Biochemist: This site on a Campylobacterales type II toxin-antitoxin RelE/ParE family toxin mixes greasy helical side chains with amides and charges. How can an antibody Fv cover the former while satisfying the latter?

The toxin is: MTDYVLEFHPSALKELKKLDNQIQNFVIISIEIFINSYSVEYENEMVKSSKIKKLKGKWQGFFRLRLRNYRVIYEKIDNKLVIHIVRIAHRKEVY

The starting Fv is: VH: QVQLVESGGGVVQPGRSLRLSCAASGFTDSNYYMHWVRQAPGKGLEWVALINVARGSQYYADSVKGRFTISRDNSKNTVYLQVNTLRAEDTALYYCARSGSGKRSLVQSLGYYWGQGTLVTVSS VL: QSVLTQPPSVSAAPGQMVTISCSGSSSNIGVLDVSWYQHLPGTAPKLLIYDNNKRPSGIPDRFSGSKSGTSVTLGITGLQTGDEADYYCGTYDYSLDALVFGGGTKLTVL

Co-folded model of the target and the binder:
């Protein structure tokens, strides 16, 4: 399961485009590194270290990846091998 | 057949700027990463910056963030590093390095192909 | 200081075997793949090993890589005087959000 495809929800793409260019570039490259490195072991280690948080409540089934002052909320669509980005926001604005 | 050639290095005073170039030839792929890696005298390799040449997305090491800008001109198969506000610690041999192609190219290796380097000396 | 720790130097005679270690952490080598580079001064660096243990085309099988826990090892057998060089490990660190190299190991062939 090493070849997940990256997809963006239209609202996440809109959030990304609102960021200034340097932050957009940082977020895009960080997500690309994450998808290119993805494995269950990698994700689990990042959960242990709090780089990723498994979300609860209305966000059950979603994950939050920490990228400096920004947060990326994603889900995995395993039957399509897709990692679907649904939010990109500053840590004070996520949720 | 694959070749990377750096240029634009030189001797400059602190606070000045240079534009380094990395000209690529012999490649057929259009979606790969280009990196700049530098080596200061007597020191090891230090990653500086990367760009995805297809999408234009860029990323920088903390040591150069805000002072260096990586860019590309795909019509010339060339990647640039604008090195501004140069300091003595920026003195180094600057290499460009190209990743492999494909989905995992960034994480498999930053440098399947390397150039010969271009020397930047920051000196009064 | 390097996030990845390598011995500063190693040495061995022609025909012998040497290993070069590279120690990291759970935020890099523990979960991410490692590359090894050979750098002869005055030349371009060269990729020896990617994905911990794979050789690109043109690298002889006397160069090998292995990974255990948060460390990787480069092995070189049948040492030749032309192997005298600096050797670097490199990978990504997800805690620093940065690509990192080890400090380098100078191999001397006596």
């Amino acid at each position: 399961m090493t070849d997940y495809v990256l997809e963006f929800h239209p609202s996440a793409l809109k959030e990304l485009k609102k960021l200034d260019n340097q932050i957009q570039n940082f977020v895009i490259i960080s997500i690309e590194i994450f998808i290119n490195s993805y494995s269950v072991e990698y994700e689990n280690e990042m959960v242990k270290s709090s780089k990723i948080k498994k979300l609860k409540g209305k966000w059950q089934g979603f994950f939050r990846l920490r990228l400096r002052n920004y947060r990326v909320i994603y889900e995995k669509i395993d039957n399509k091998l897709v990692i679907h980005i649904v939010r990109i926001a500053h840590r004070k604005e996520v949720y | 057949q694959v070749q990377l050639v750096e240029s634009g290095g030189g001797v400059v005073q602190p606070g000045r700027s240079l534009r380094l170039s990395c000209a690529a030839s012999g490649f057929t792929d259009s979606n790969y990463y280009m990196h700049w890696v530098r080596q200061a005298p007597g020191k090891g390799l230090e990653w500086v910056a990367l760009i995805n040449v297809a999408r234009g997305s860029q990323y920088y090491a903390d040591s150069v963030k805000g002072r260096f800008t990586i860019s590309r001109d795909n019509s010339k198969n060339t990647v640039y590093l604008q090195v501004n506000t140069l300091r003595a610690e920026d003195t180094a041999l600057y290499y460009c390095a190209r990743s492999g192609s494909g989905k995992r190219s960034l994480v498999q290796s930053l440098g399947y192909y390397w150039g010969q380097g271009t020397l930047v000396t920051v000196s009064s | 200081q390097s996030v990845l720790t390598q011995p500063p130097s190693v040495s061995a005679a022609p025909g012998q075997m040497v290993t070069i270690s590279c120690s990291g952490s759970s935020s890099n080598i523990g979960v991410l793949d490692v590359s090894w580079y050979q750098h002869l001064p005055g030349t371009a660096p060269k990729l020896l090993i990617y994905d911990n243990n794979k050789r690109p085309s043109g690298i002889p099988d006397r160069f090998s890589g292995s990974k255990s826990g948060t460390s990787v090892t480069l092995g070189i057998t049948g040492l030749q005087t032309g192997d005298e060089a600096d050797y670097y490990c490199g990978t990504y660190d997800y805690s620093l959000d940065a690509l990192v190299f080890g400090g380098g190991t100078k191999l001397t062939v006596l």

Structural biologist: Every structure here is modelled, so every effect on binding is a prediction, not a measurement. Numbering is sequential along each chain. Antibody residues carry VH or VL; unprefixed residues are the toxin's. The incumbent is the best design so far.

Biochemist: Against the start, is VL D33G+D97E stronger, weaker or unchanged?

Structural biologist: Predicted stronger, so it becomes the incumbent. VL E97 keeps the salt bridge to K51, and VL position 33 has no steady contact either way. Elsewhere, VH S57 gains a hydrogen bond to E32 while VH Y59 loses one to R68. Neither swap can take sole credit.

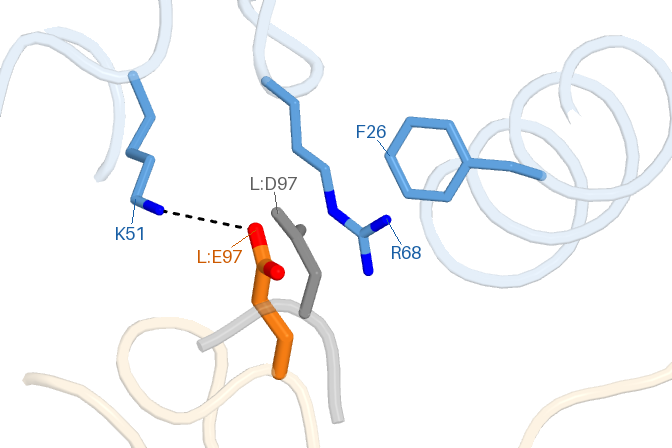
VL D97E near toxin F26, K51 and R68, with the old side chain gray, the new orange and the toxin's residues blue. Here and below, any dashes link polar atoms that lie close in one sampled model; the description keeps to bonds found in a majority of the models.

Biochemist: Would you expect VH R104W to loosen the hold?

Structural biologist: Yes, sharply, in the model. Arginine forms a salt bridge with D3 and hydrogen bonds to N36 and the Y38 backbone. Tryptophan only rests against I35 and N36, apparently a poor exchange for those polar links.

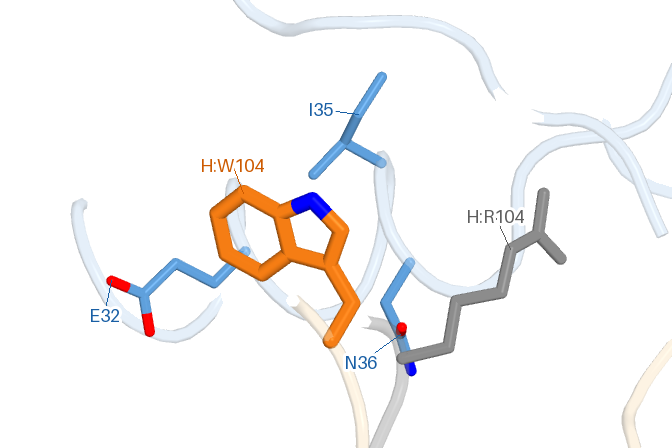
VH R104W near toxin E32, I35 and N36.

Biochemist: Does binding rise after VH G56Y?

Structural biologist: No, predicted binding falls steeply. Both residues merely graze N25, so local contacts don't explain it. Glycine may allow a loop shape that tyrosine resists.

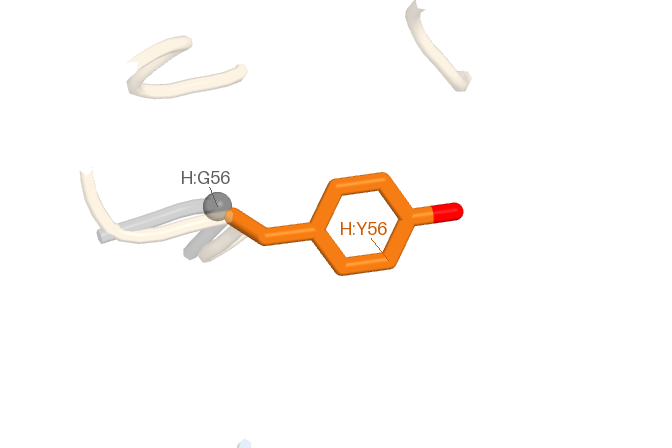
The VH G56Y swap.

Biochemist: Rank VH Y33D+G56Q with VL G30K against the incumbent.

Structural biologist: The incumbent is predicted far stronger, and the variant has no reliable placement. VH Y33 hydrogen-bonds to E32, which aspartate might repel, though the other swaps could contribute.

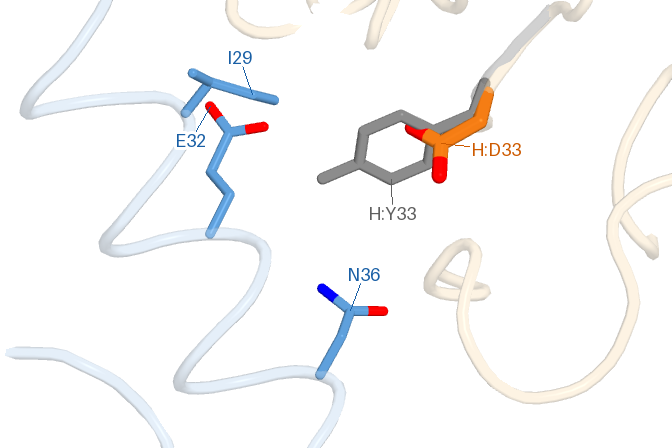
VH Y33D near toxin I29, E32 and N36.

Biochemist: Is VH L106F with VL S26F+Y94V a better binder?

Structural biologist: No, it models as much poorer, with an uncertain pose. In the incumbent, VH L106 lies against I33 and N36, while VL S26 and VL Y94 hydrogen-bond to E45. Losing both hydroxyls is one possible cost.

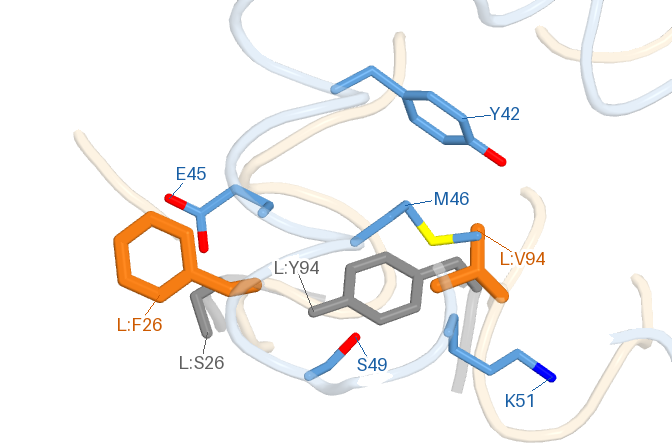
VL S26F+Y94V near toxin Y42, E45, S49 and K51.

Biochemist: Where does VH V107Y belong: stronger, weaker or unchanged?

Structural biologist: Weaker, by prediction. Tyrosine keeps valine's contact with N36, adds a hydrogen bond to its backbone and reaches S37. Those gains leave the decline unexplained; more contact need not mean a better fit.

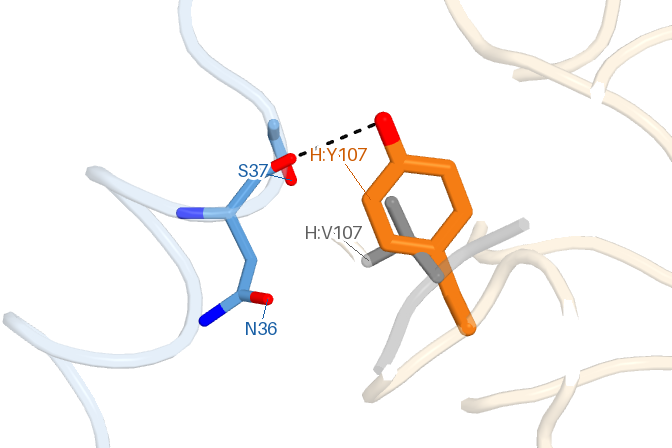
VH V107Y near toxin N36 and S37.

Biochemist: Should VH Y33W with VL S26L loosen the grip?

Structural biologist: Yes, the predicted grip loosens greatly, and no dependable pose emerges. The swaps remove hydroxyls from residues that hydrogen-bond to E32 and E45 respectively. Either loss, or the added bulk, could matter.

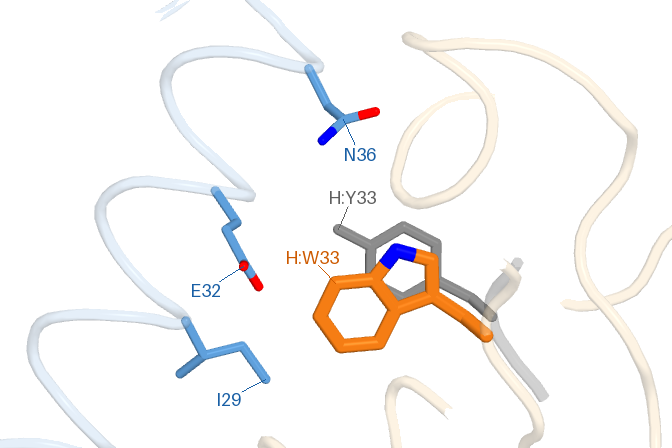
VH Y33W near toxin I29, E32 and N36.

Biochemist: Does affinity increase with VH N52K+S105G and VL S26H?

Structural biologist: No, computed affinity drops sharply, leaving the placement unclear. VH N52 and VH S105 only brush E32 and N36 respectively, whereas VL S26 bonds to E45. That serine may matter, but it hasn't been changed alone.

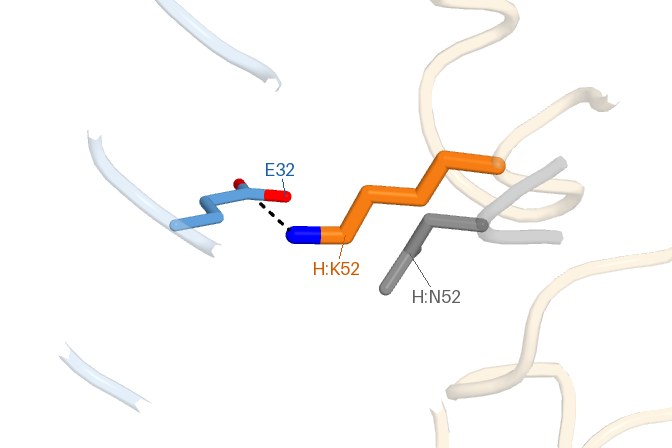
VH N52K near toxin E32.

Biochemist: Which binds more strongly, VL Y94W or the incumbent?

Structural biologist: The variant is predicted stronger and takes over. Tryptophan still lies against Y42, E45 and S49, although tyrosine's hydrogen bonds and K51 contact disappear. A broad aromatic face seems more useful here than the hydroxyl.

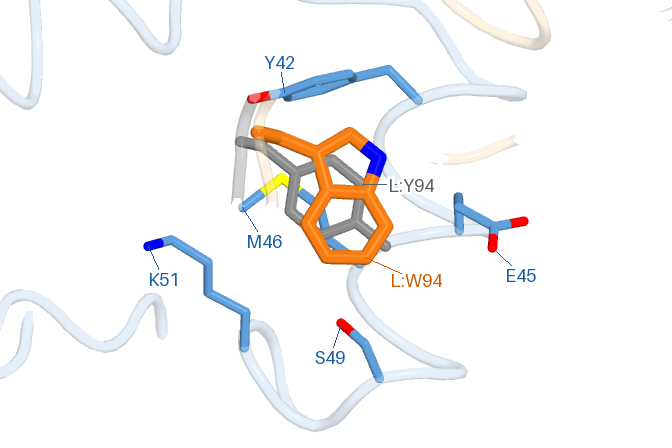
VL Y94W near toxin Y42, E45, S49 and K51.

Biochemist: Does VH S57D with VL Y92N make a better binder?

Structural biologist: No, a far poorer one is predicted. Aspartate touches N25, I28 and I29 but loses serine's hydrogen bond to E32, and may repel that acid. Meanwhile, VL N92 gives up tyrosine's packing against I33. Either could hurt.

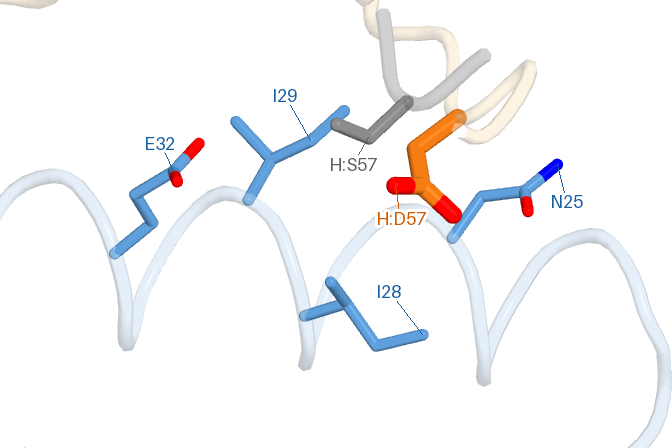
VH S57D near toxin N25, I28, I29 and E32.

Biochemist: Classify VH L50Y+Q58L+R104L: stronger, weaker or unchanged?

Structural biologist: Much weaker in the model, without a trustworthy pose. Leucine cannot reproduce the salt bridge from VH R104 to D3, and tyrosine may crowd I29 where VH L50 fits. VH Q58 bonds to N25 through backbone, so its replacement is harder to judge.

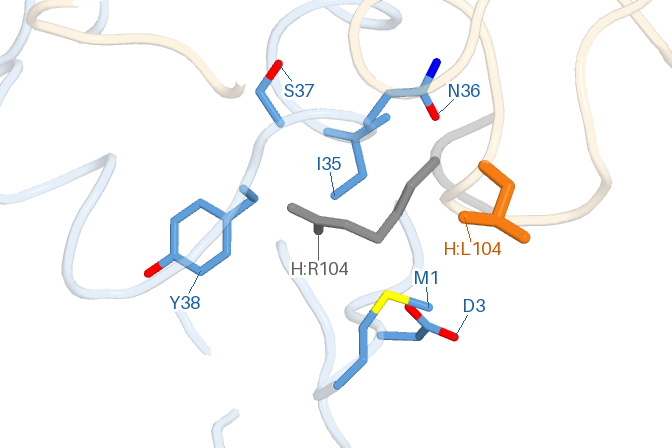
VH R104L near toxin M1, D3 and Y38.

Biochemist: Would VH R104H+V107N with VL W94L weaken the hold?

Structural biologist: Yes, the expected hold is far weaker, and the arrangement is uncertain. Mostly neutral histidine is probably a poor partner for D3. The other swaps put a polar group beside N36 and remove the ring against Y42, so the cause can't be isolated.

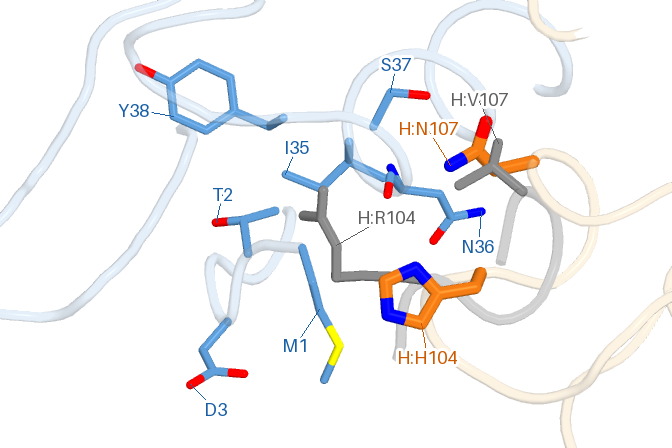
VH R104H+V107N near toxin D3, N36 and Y38.

Biochemist: Does binding go up after VH S57N+R104K+Q108L?

Structural biologist: Yes, predicted binding rises, making this the incumbent. VH N57 hydrogen-bonds to N25 where serine bonded to E32, VH K104 keeps the D3 salt bridge, and VH L108 meets N36 where glutamine had no steady contact. The pose also shifts, with VL W94 now against S30, I33, F34, M46 and K51. Credit belongs to the combination.

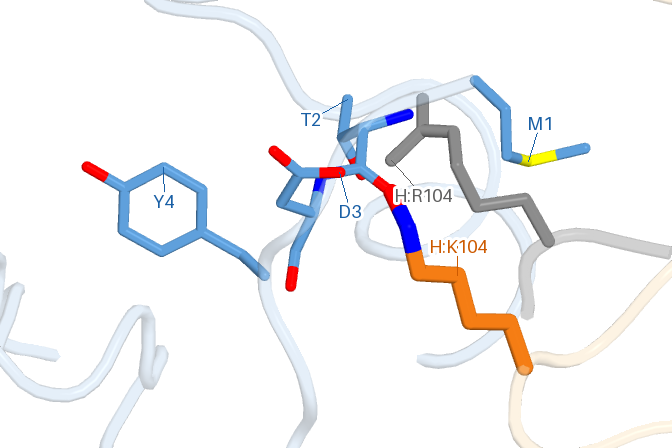
VH R104K near toxin M1, T2, D3 and Y4.

Biochemist: How does VL Y50F rank against the incumbent?

Structural biologist: They look equivalent in the prediction, so the incumbent stays. Neither ring at this framework position steadily touches the toxin, which may be why the hydroxyl is dispensable.

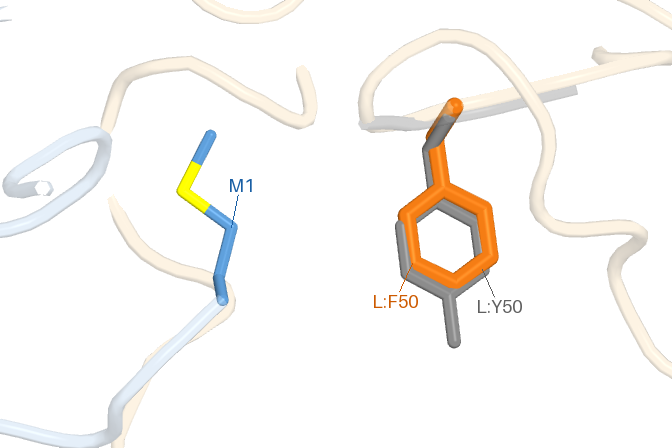
VL Y50F near toxin M1.

Biochemist: Is the VL V31T+W94F design a better binder?

Structural biologist: No, it is predicted much poorer. VL F94 retains M46 and K51 but loses S30, I33 and F34, suggesting the smaller ring cannot span that patch. VL T31 also touches Y42 instead of valine's partner M46, and may share responsibility.

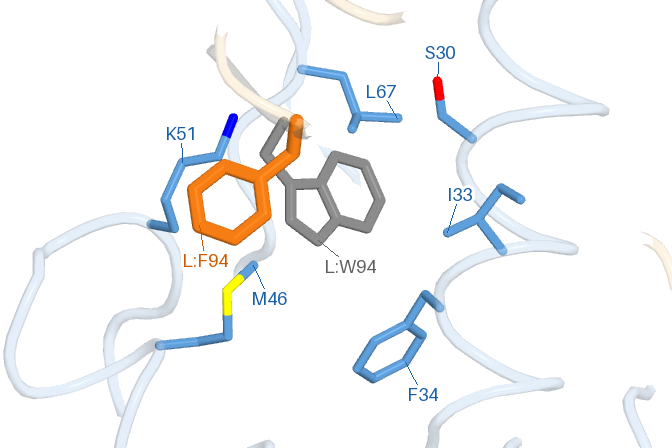
VL W94F near toxin S30, I33, F34, M46 and K51.

Biochemist: Sort VL V31W+Y92I: stronger, weaker or no change?

Structural biologist: Far weaker, as computed, with no convincing placement. VL V31 sits against M46 and VL Y92 against I33. Enlarging one while shrinking the other may spoil the fit, even with hydrophobic replacements.

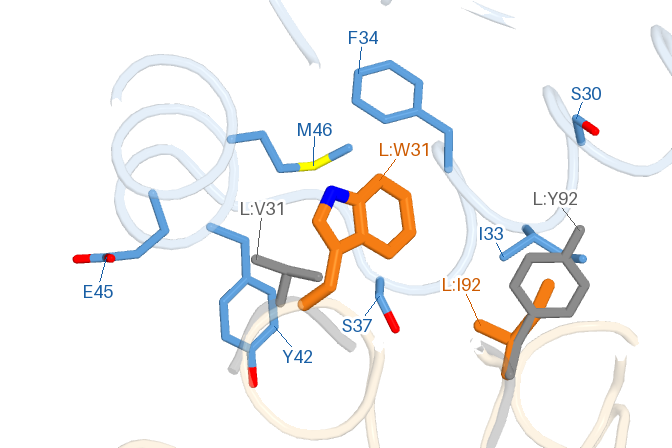
VL V31W+Y92I near toxin I33, Y42 and M46.

Biochemist: Do you expect VH R55Y+Q58R+L106F to loosen binding?

Structural biologist: Yes, modelled binding weakens greatly. The salt bridge from VH R55 to E32 gives way to tyrosine contacts with F8, L13 and I28. VH R58 makes backbone hydrogen bonds with N21 and N25, and VH F106 meets E32. The shifted pose takes VH Y33 and VH L50 off I29, and the gains apparently don't compensate.

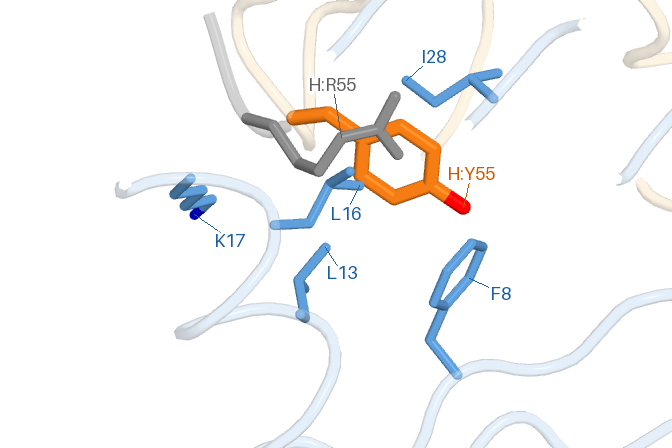
VH R55Y near toxin F8, L13 and I28.

Biochemist: Does binding rise with VH L50F+Y59E and VL Y50W?

Structural biologist: No, it is predicted to fall steeply. The pose moves, both VH positions lose I29, and VH E59 also loses tyrosine's contact with F26. VL W50 only skims N36. Giving up that hydrophobic packing is a plausible cause.

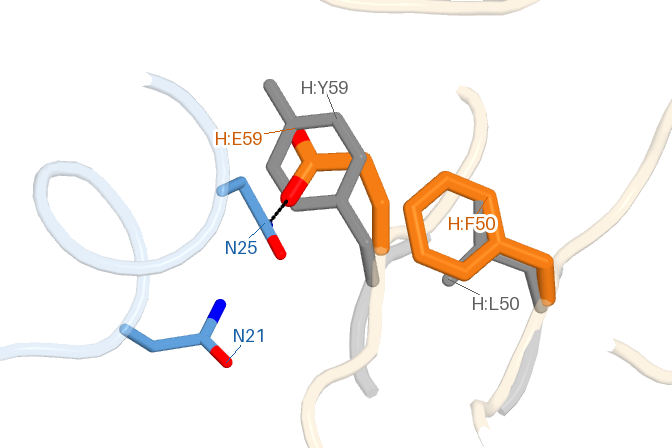
VH L50F+Y59E near toxin N21 and N25.

Biochemist: Which design is best overall?

Structural biologist: The one carrying VH S57N+R104K+Q108L and VL D33G+Y94W+D97E. It is predicted to bind far better than the start, with a confidently modelled interface.

Its sequence is: VH: QVQLVESGGGVVQPGRSLRLSCAASGFTDSNYYMHWVRQAPGKGLEWVALINVARGNQYYADSVKGRFTISRDNSKNTVYLQVNTLRAEDTALYYCARSGSGKKSLVLSLGYYWGQGTLVTVSS VL: QSVLTQPPSVSAAPGQMVTISCSGSSSNIGVLGVSWYQHLPGTAPKLLIYDNNKRPSGIPDRFSGSKSGTSVTLGITGLQTGDEADYYCGTYDWSLEALVFGGGTKLTVL

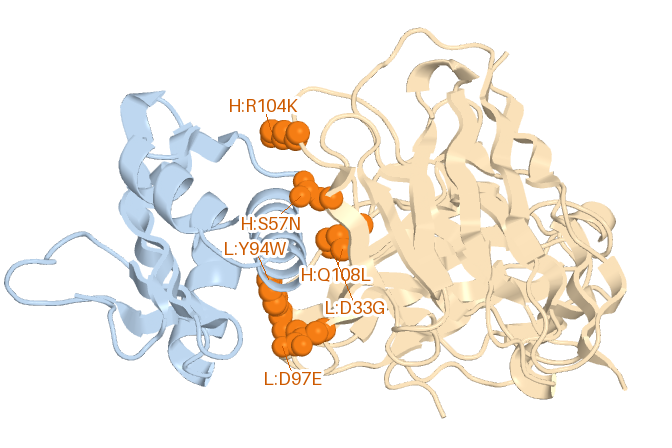
The final complex, with the toxin pale blue, the Fv pale orange and side chains that differ from the start as orange spheres.

Biochemist: What does this target want from a binder?

Structural biologist: The predictions favor well-fitted hydrophobic cover for its helical face: VH Y33, VH L50 and VH Y59 around I29, VH V107 and VL Y92 on I33, and VL V31 on M46. Tryptophan at VL 94, spanning I33, F34 and M46, is the one gain isolated by a single swap.

Around that core, they favor a positive side chain at VH 104 for D3, VH R55 and the VH Y33 hydroxyl for E32, and a neutral polar residue at VH 57. An acid at VL 97 finds a basic partner, R68 in the final pose.

They disfavor tryptophan at VH 104 and tyrosine at VH 56 or VH 107. More tentatively, since those swaps come in combinations, they argue against placing acids near E32, shrinking VL 94 or uncovering I29.